Side-chain preferences of a minibinder against an ASCH domain-containing protein

The target is an ASCH domain-containing protein from Alphaproteobacteria.

Target sequence: MLTIDMLRTAPALSIRQPWAELLISGRKDIEVRAWTDRYRGPLWIHTGTKIDDLASSRFGQGTLFTGGLIGIAELYDIRLLTRHLFHAWHSRHLDFSPFPFDKELYGWIFSKMVRLEQPCSAKGALGLYKPDLSNVPPNALEELLREWR

Starting minibinder sequence: MSEREAIDRAFAKGNPKDLFRVFYMYIYQPELLGERPSPERRAFLREAKARFREELDKWAATASAEDRRKFAPDSEIARRALRQ

In silico complex, binder last:
Amino acid sequence: MLTIDMLRTAPALSIRQPWAELLISGRKDIEVRAWTDRYRGPLWIHTGTKIDDLASSRFGQGTLFTGGLIGIAELYDIRLLTRHLFHAWHSRHLDFSPFPFDKELYGWIFSKMVRLEQPCSAKGALGLYKPDLSNVPPNALEELLREWR
Amino acid sequence: MSEREAIDRAFAKGNPKDLFRVFYMYIYQPELLGERPSPERRAFLREAKARFREELDKWAATASAEDRRKFAPDSEIARRALRQ
Repeated sequence: MLTIDMLRTAPALSIRQPWAELLISGRKDIEVRAWTDRYRGPLWIHTGTKIDDLASSRFGQGTLFTGGLIGIAELYDIRLLTRHLFHAWHSRHLDFSPFPFDKELYGWIFSKMVRLEQPCSAKGALGLYKPDLSNVPPNALEELLREWR
Repeated sequence: MSEREAIDRAFAKGNPKDLFRVFYMYIYQPELLGERPSPERRAFLREAKARFREELDKWAATASAEDRRKFAPDSEIARRALRQ
């Protein structure tokens, strides 16, 4: 049960393009990070100004929005990725690199994603942070709630 | 940017991370997913594999033991893809 107040208080996660687009479009539903958090629930998806050109070309991405918020996603769980899970879930995280021998990886598992009809410019930050929603019009929040239901 | 240009730029970086990203995206992923590409796509992938092999040989000539271990294939599918 997502509310306007929840959208206004939800944290954000910055994800480099095209990975943010792959997530918000549902082509991936696990984001891989070397860190974890206790938060679960709605999460603003932000994308920074840099594009991963190799990945963008490989996944056939055209023009991508950068430097702002592109939608909201439900963070269902965060799991420590064993080597087995990392390989078993390649089609979900799309992180086609070797499993590291010298650090832990966590899968941030998303159960639902809803795109902002119009992406909104905003600065990003490291980790989970409180996003600046000043460029997100109130009707955009109501539209997100309608699509979320 | 075209796929060819993106691959060229990745190899030009001269580091193992970008080198192995090409491997995992263009050699390992098709093998893992059992892709059945068009003749044109197959020719492109074959070319990318040949170019990766050249860059791999250059890197391997001076790679540290730590980097060799760090970037070694970590599954039978990845090892098979690298041997081809």

The structures and binding effects described here are all computed predictions that only experiments could confirm.

The first design carries R41->L in the binder's third helix and gives a large predicted loss. R41 lies near the target's R58, so leucine might be expected to relieve repulsion between two positive charges. Instead, the binder can no longer be placed reliably on the target, which the contacts do not explain.

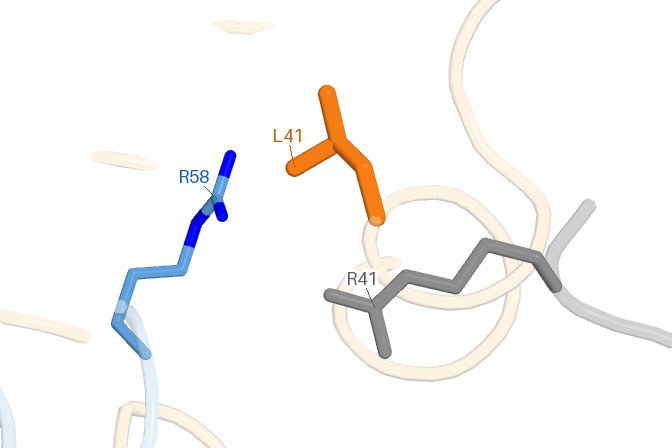
R41->L is laid onto the earlier pose beside target R58, with the old side chain in gray, the new one in orange and the target residue in blue. The close-ups each come from a single predicted structure, whose polar contacts are dashed; the description keeps to bonds found in a majority of the models.

In the second helix, R21->K is predicted to be tolerated. Lysine keeps the positive charge and a long aliphatic stem, and like arginine it forms a salt bridge with target D52 and rests against L54. Some contact with target H87 disappears elsewhere. With nothing gained, the starting design is retained.

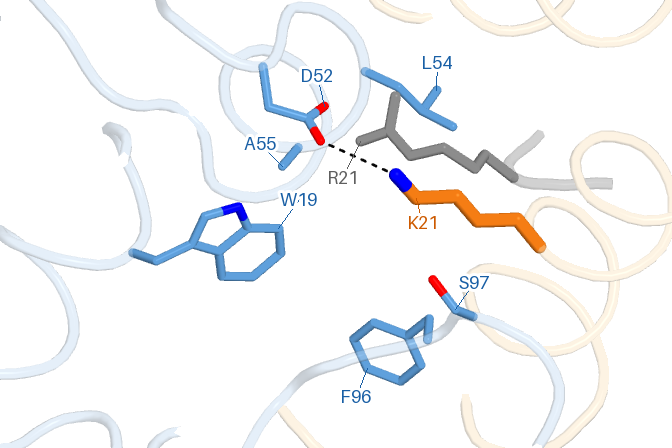
R21->K is shown with target residues including D52, L54 and F96.

The mutation M1->Y, in the binder's N-terminal loop, is predicted to be neutral. Tyrosine lies against target D53 as methionine does, but the backbone hydrogen bond to target S57 is lost. Farther away, binder D74 gives up its bonds to target R83 and H87, while new packing forms on target R83, S97 and P98. These changes may offset one another, and methionine stays.

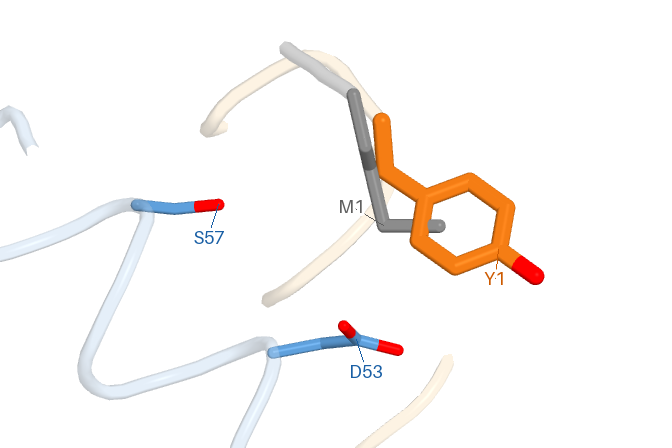
M1->Y is shown beside target D53 and S57.

A design with R21->N in the second helix is predicted to be severely damaging. Arginine's salt bridge to target D52 and its packing on L54 give way to a complex too uncertain to interpret. A short, polar amide probably replaces neither interaction well.

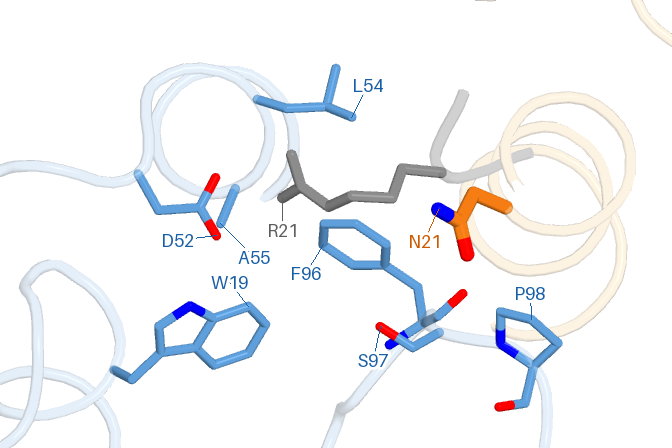
R21->N is shown with the target surface around D52, L54 and F96.

In the first helix, E3->N brings a large predicted loss. Both side chains touch target S57, so the local contact offers no explanation. Binder D74 loses its hydrogen bonds to target H87 and the F99 backbone, which may mean that the whole binder sits differently.

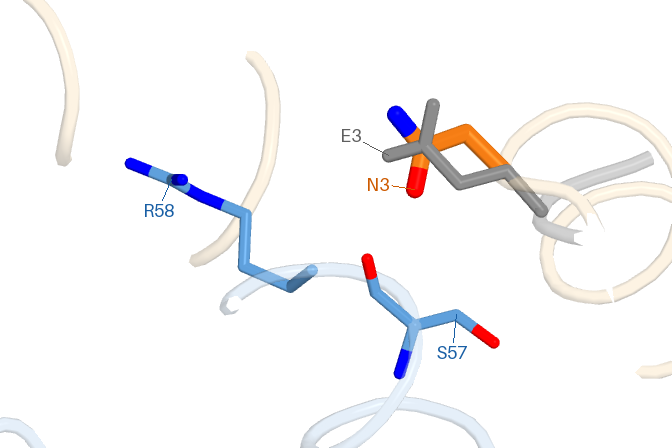
E3->N is shown next to target S57 and R58.

The mutation R21->Y is predicted to be damaging in the starting design. Tyrosine packs against target D52 and L54, but offers D52 a hydrogen bond in place of the salt bridge. In this setting, the neutral hydroxyl may be a poorer partner for the carboxylate than a positive charge.

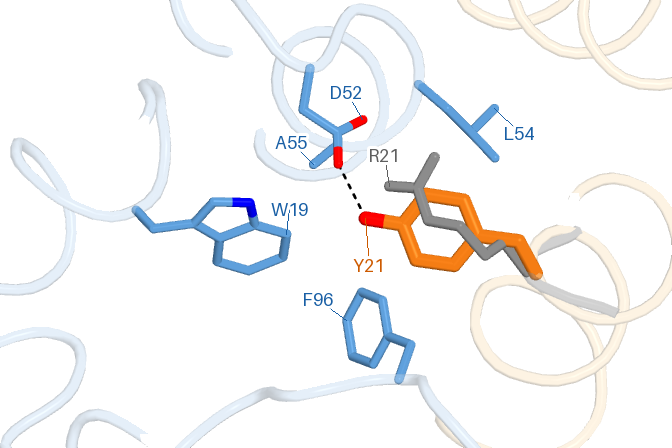
R21->Y is shown among target W19, D52, L54, A55 and F96.

Further along the second helix, Y28->N yields a predicted gain and becomes the best design so far. Tyrosine hydrogen-bonds to target H90 and lies against H90 and F96, whereas asparagine has no persistent partner on the target. Other contacts with target H87 and H90 also vanish. The contacts therefore do not account for the gain, although removing a bulky ring may let the helix settle more comfortably.

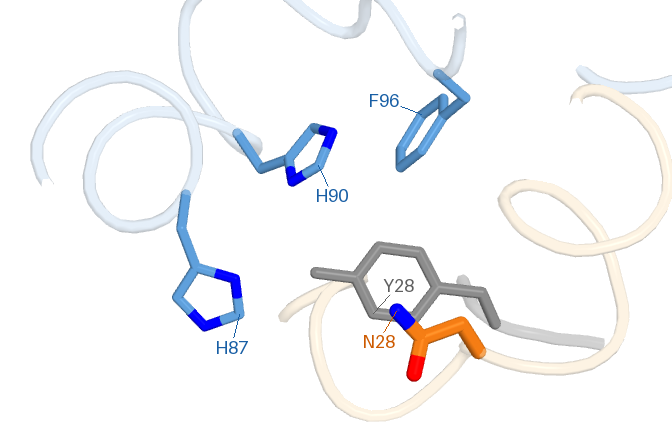
Y28->N is shown with target H87, H90 and F96.

With N28 carried forward, Y24->N, one helical turn away, is predicted to be strongly damaging. Tyrosine packs against target F96 and P98. Asparagine still touches F96 and adds a hydrogen bond to its backbone, but no longer reaches P98, and binder E35 loses its salt bridge to target R58. Aromatic rings pair well with phenylalanine and proline, and the new hydrogen bond seems a poor substitute for that broad surface.

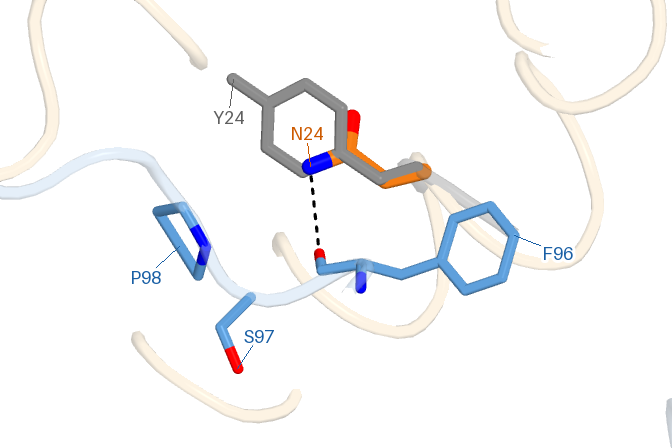
Y24->N is shown against target F96, S97 and P98.

In the N-terminal loop, S2->A results in a predicted loss. Serine and alanine both only graze target S57, but the neighboring binder residue M1 loses its contact with target D53 and its backbone hydrogen bond to S57. The effect may be indirect, arising from the shape of the loop.

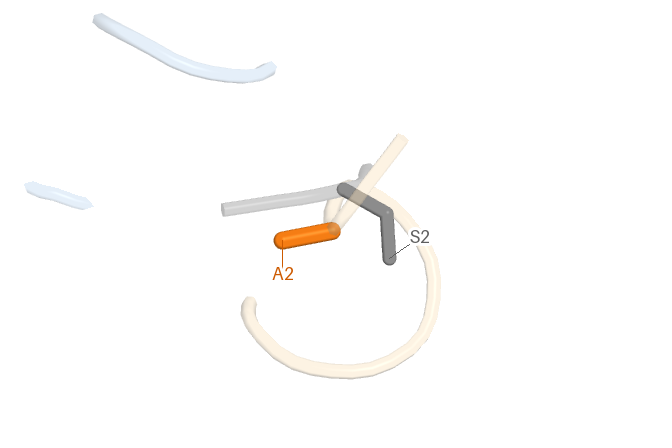
S2->A is shown with no target residue near enough to draw.

The second-helix mutation Q29->A is predicted to be advantageous. Glutamine only brushes target R58 in the best design so far, whereas alanine packs against target F96, and binder L32 regains contact with target H90. A small, helix-favoring side chain plausibly suits this aromatic patch better than a flexible amide. Subsequent designs carry both N28 and A29.

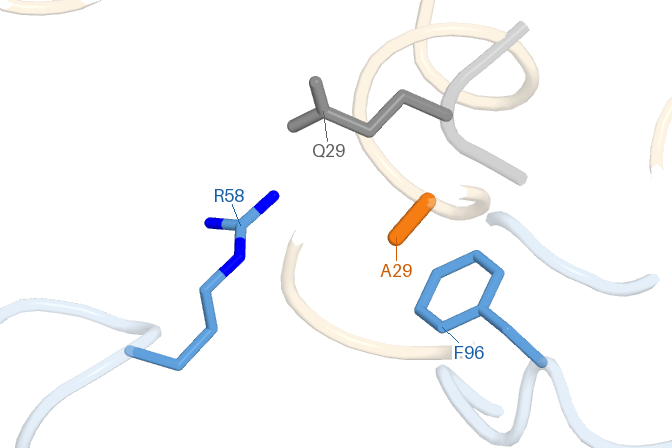
Q29->A is shown with target R58 and F96.

On the same helix, Y26->N gives a predicted loss. Tyrosine lies against target L54 and R58 and hydrogen-bonds to the R58 backbone, while asparagine scarcely reaches either. This site appears to need the reach and surface of the ring, which a short polar group cannot supply.

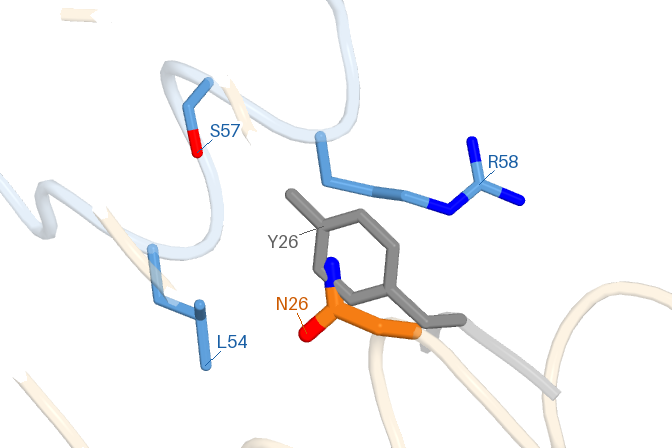
Y26->N is shown near target L54, S57 and R58.

At the adjacent position, M25->Q is predicted to be highly damaging. Methionine nestles among target W19, L54, A55 and R58, and its backbone hydrogen-bonds to R58. With glutamine, no dependable arrangement of the complex emerges. The side chains are similar in size, so the likely cause is the cost of burying a polar amide in a largely nonpolar pocket.

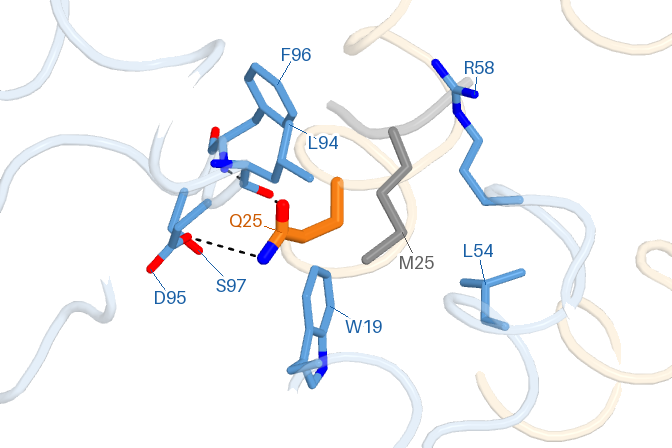
M25->Q is shown with target residues including W19, L54, R58 and F96.

In the fourth helix, F71->L leaves predicted binding about the same. Phenylalanine makes only glancing contact with target P98, and leucine has no lasting contact, while gains and losses occur elsewhere. The ring seems to contribute little in this design, and the mutation is not kept.

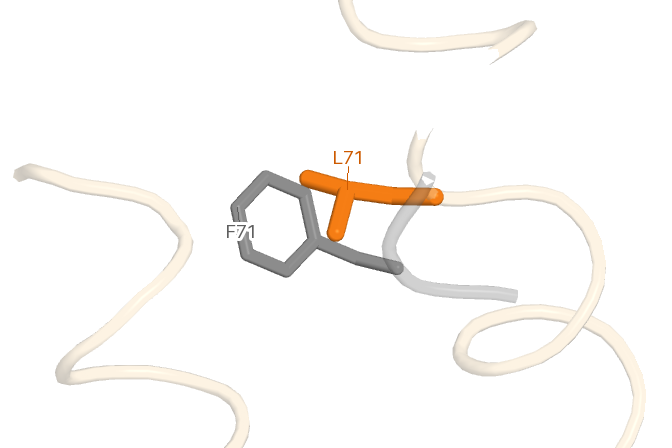
F71->L is shown with the old binder laid onto the new pose and no target residue close enough to draw.

Back in the second helix, M25->I is predicted to be tolerated. Isoleucine loses contact with target W19 but keeps the packing on L54, A55 and R58, along with the backbone hydrogen bond. Set beside the glutamine result, this suggests that hydrophobicity matters more here than exact shape. Methionine remains in the best design so far.

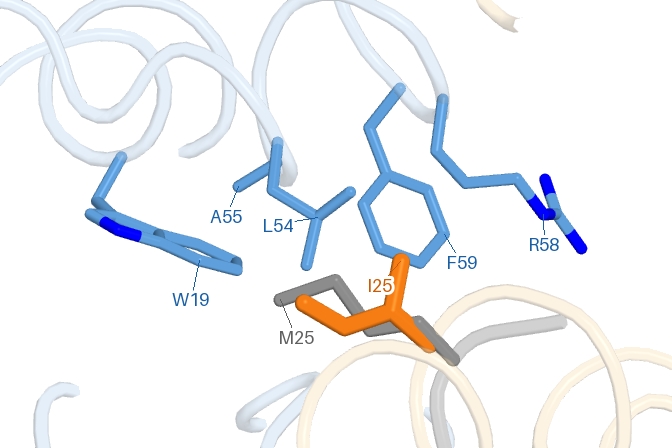
M25->I is shown among target W19, L54, A55, R58 and F59.

The fourth-helix mutation S75->L produces a predicted gain. Serine is at the edge of contact with target H87, and leucine does not consistently touch the target, so the benefit is probably indirect. Leucine favors helices and may adjust how the binder sits. Binder A10 now meets target L54, and binder K17 and F20 meet target P98, while some contacts with target D53, L54 and S57 are lost. L75 joins N28 and A29 in the best design so far.

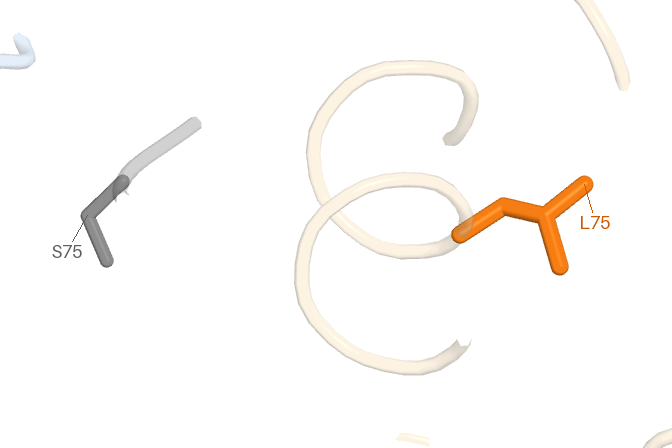
S75->L is shown with the old binder superimposed on the new pose and no target residue within drawing range.

In the first helix, E3->I is predicted to be damaging. Isoleucine touches target S57 as glutamate does, and changes elsewhere run in both directions. Since asparagine also keeps that contact and fares poorly, glutamate may contribute through its negative charge, which generally stabilizes the start of a helix.

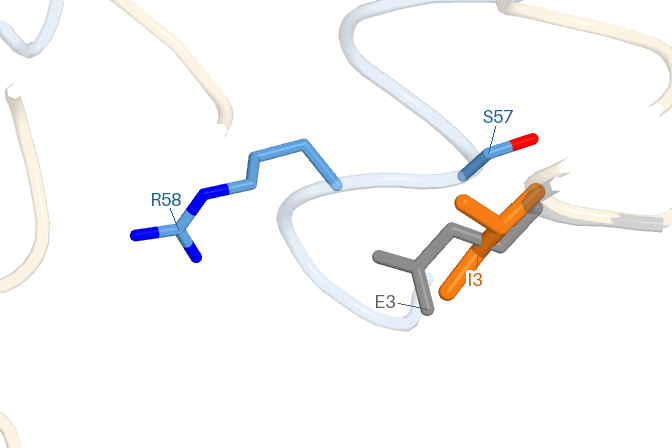
E3->I is shown beside target S57 and R58.

Shortening a second-helix side chain with R21->A leads to a predicted loss. Arginine forms the salt bridge with target D52 and packs against L54 and S97, whereas alanine only skims the target. A methyl group is probably too small to cover this site.

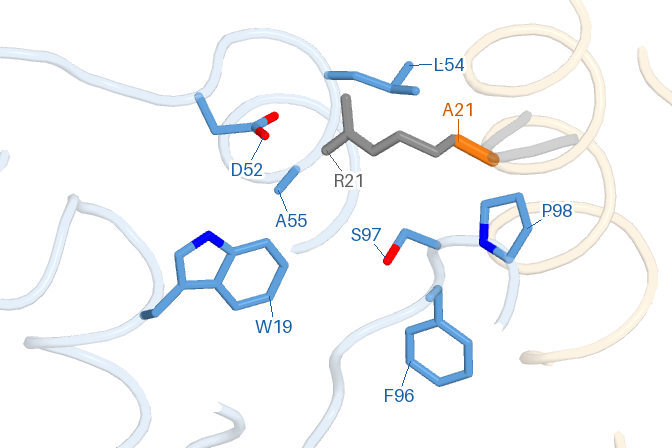
R21->A is shown with target residues including D52, L54, F96 and S97.

The mutation R21->Y, now made alongside N28, A29 and L75, is predicted to be tolerated, though it is not adopted. Tyrosine trades arginine's contacts with target D52, L54 and S97 for packing on F96, and binder D74 gains a salt bridge to target R83. These may compensate for the lost charge pair. The same mutation gives a predicted loss in the starting design, so its effect depends on the surrounding sequence.

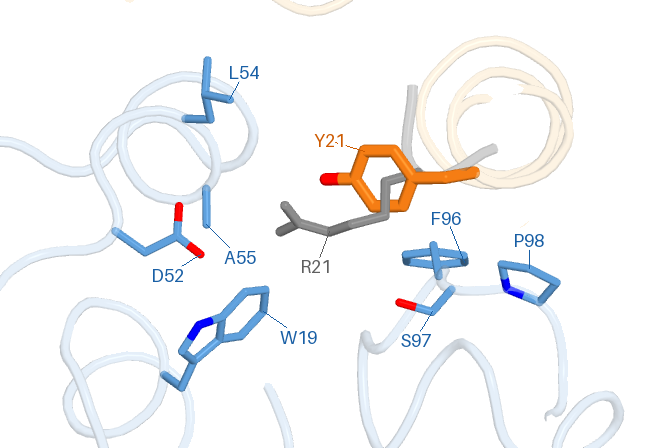
R21->Y is shown with the target surface around D52, L54, F96 and P98.

At the neighboring position, V22->F gives a predicted loss. Neither side chain does more than graze target L54, but binder A10 and R21 lose their packing on that leucine, even as binder Y26 gains it. The larger ring may disturb its neighbors without adding useful contact itself.

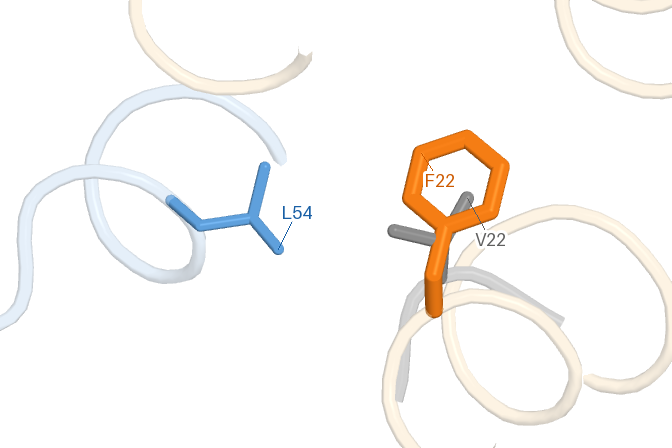
V22->F is shown next to target L54.

The best design overall combines Y28->N, Q29->A and S75->L. It shows a large predicted gain over the start, and its interface is modelled with confidence.

Final sequence: MSEREAIDRAFAKGNPKDLFRVFYMYINAPELLGERPSPERRAFLREAKARFREELDKWAATASAEDRRKFAPDLEIARRALRQ

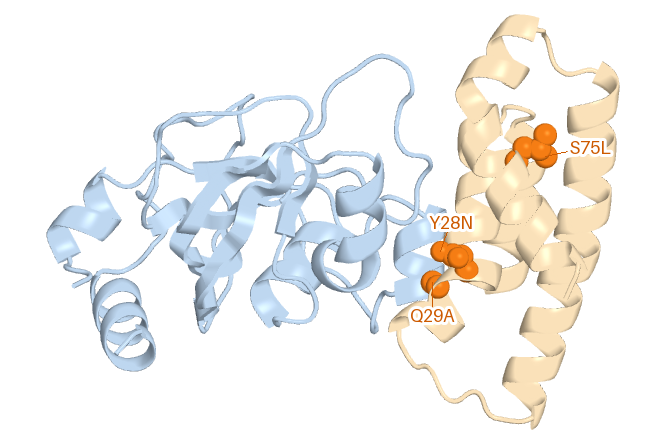
The whole final complex is shown with the target in pale blue, the binder in pale orange and the side chains that differ from the start as orange spheres.

The predictions favor a binder whose second helix covers two target patches, one around L54 and R58 and the other around F96 and P98. On the binder, position 25 calls for a hydrophobic side chain such as methionine or isoleucine, and positions 24 and 26 favor tyrosine over a short amide. Position 21 suits a long, positive side chain that reaches target D52, although tyrosine can serve in the improved sequence. Around this core, binder L32 packs on target H90, binder L33 meets target F59, L94 and F96, and binder E35 pairs with target R58, though these positions are untested.

Smaller residues are favored at binder positions 28 and 29, as is leucine at 75, and the gains at 28 and 75 come without any steady contact from the new side chain. The predictions argue against asparagine at 21, 24 or 26, glutamine at 25, alanine at 21 and a bulky ring at 22. They also favor keeping binder S2, E3 and R41, which matter more than their contacts suggest.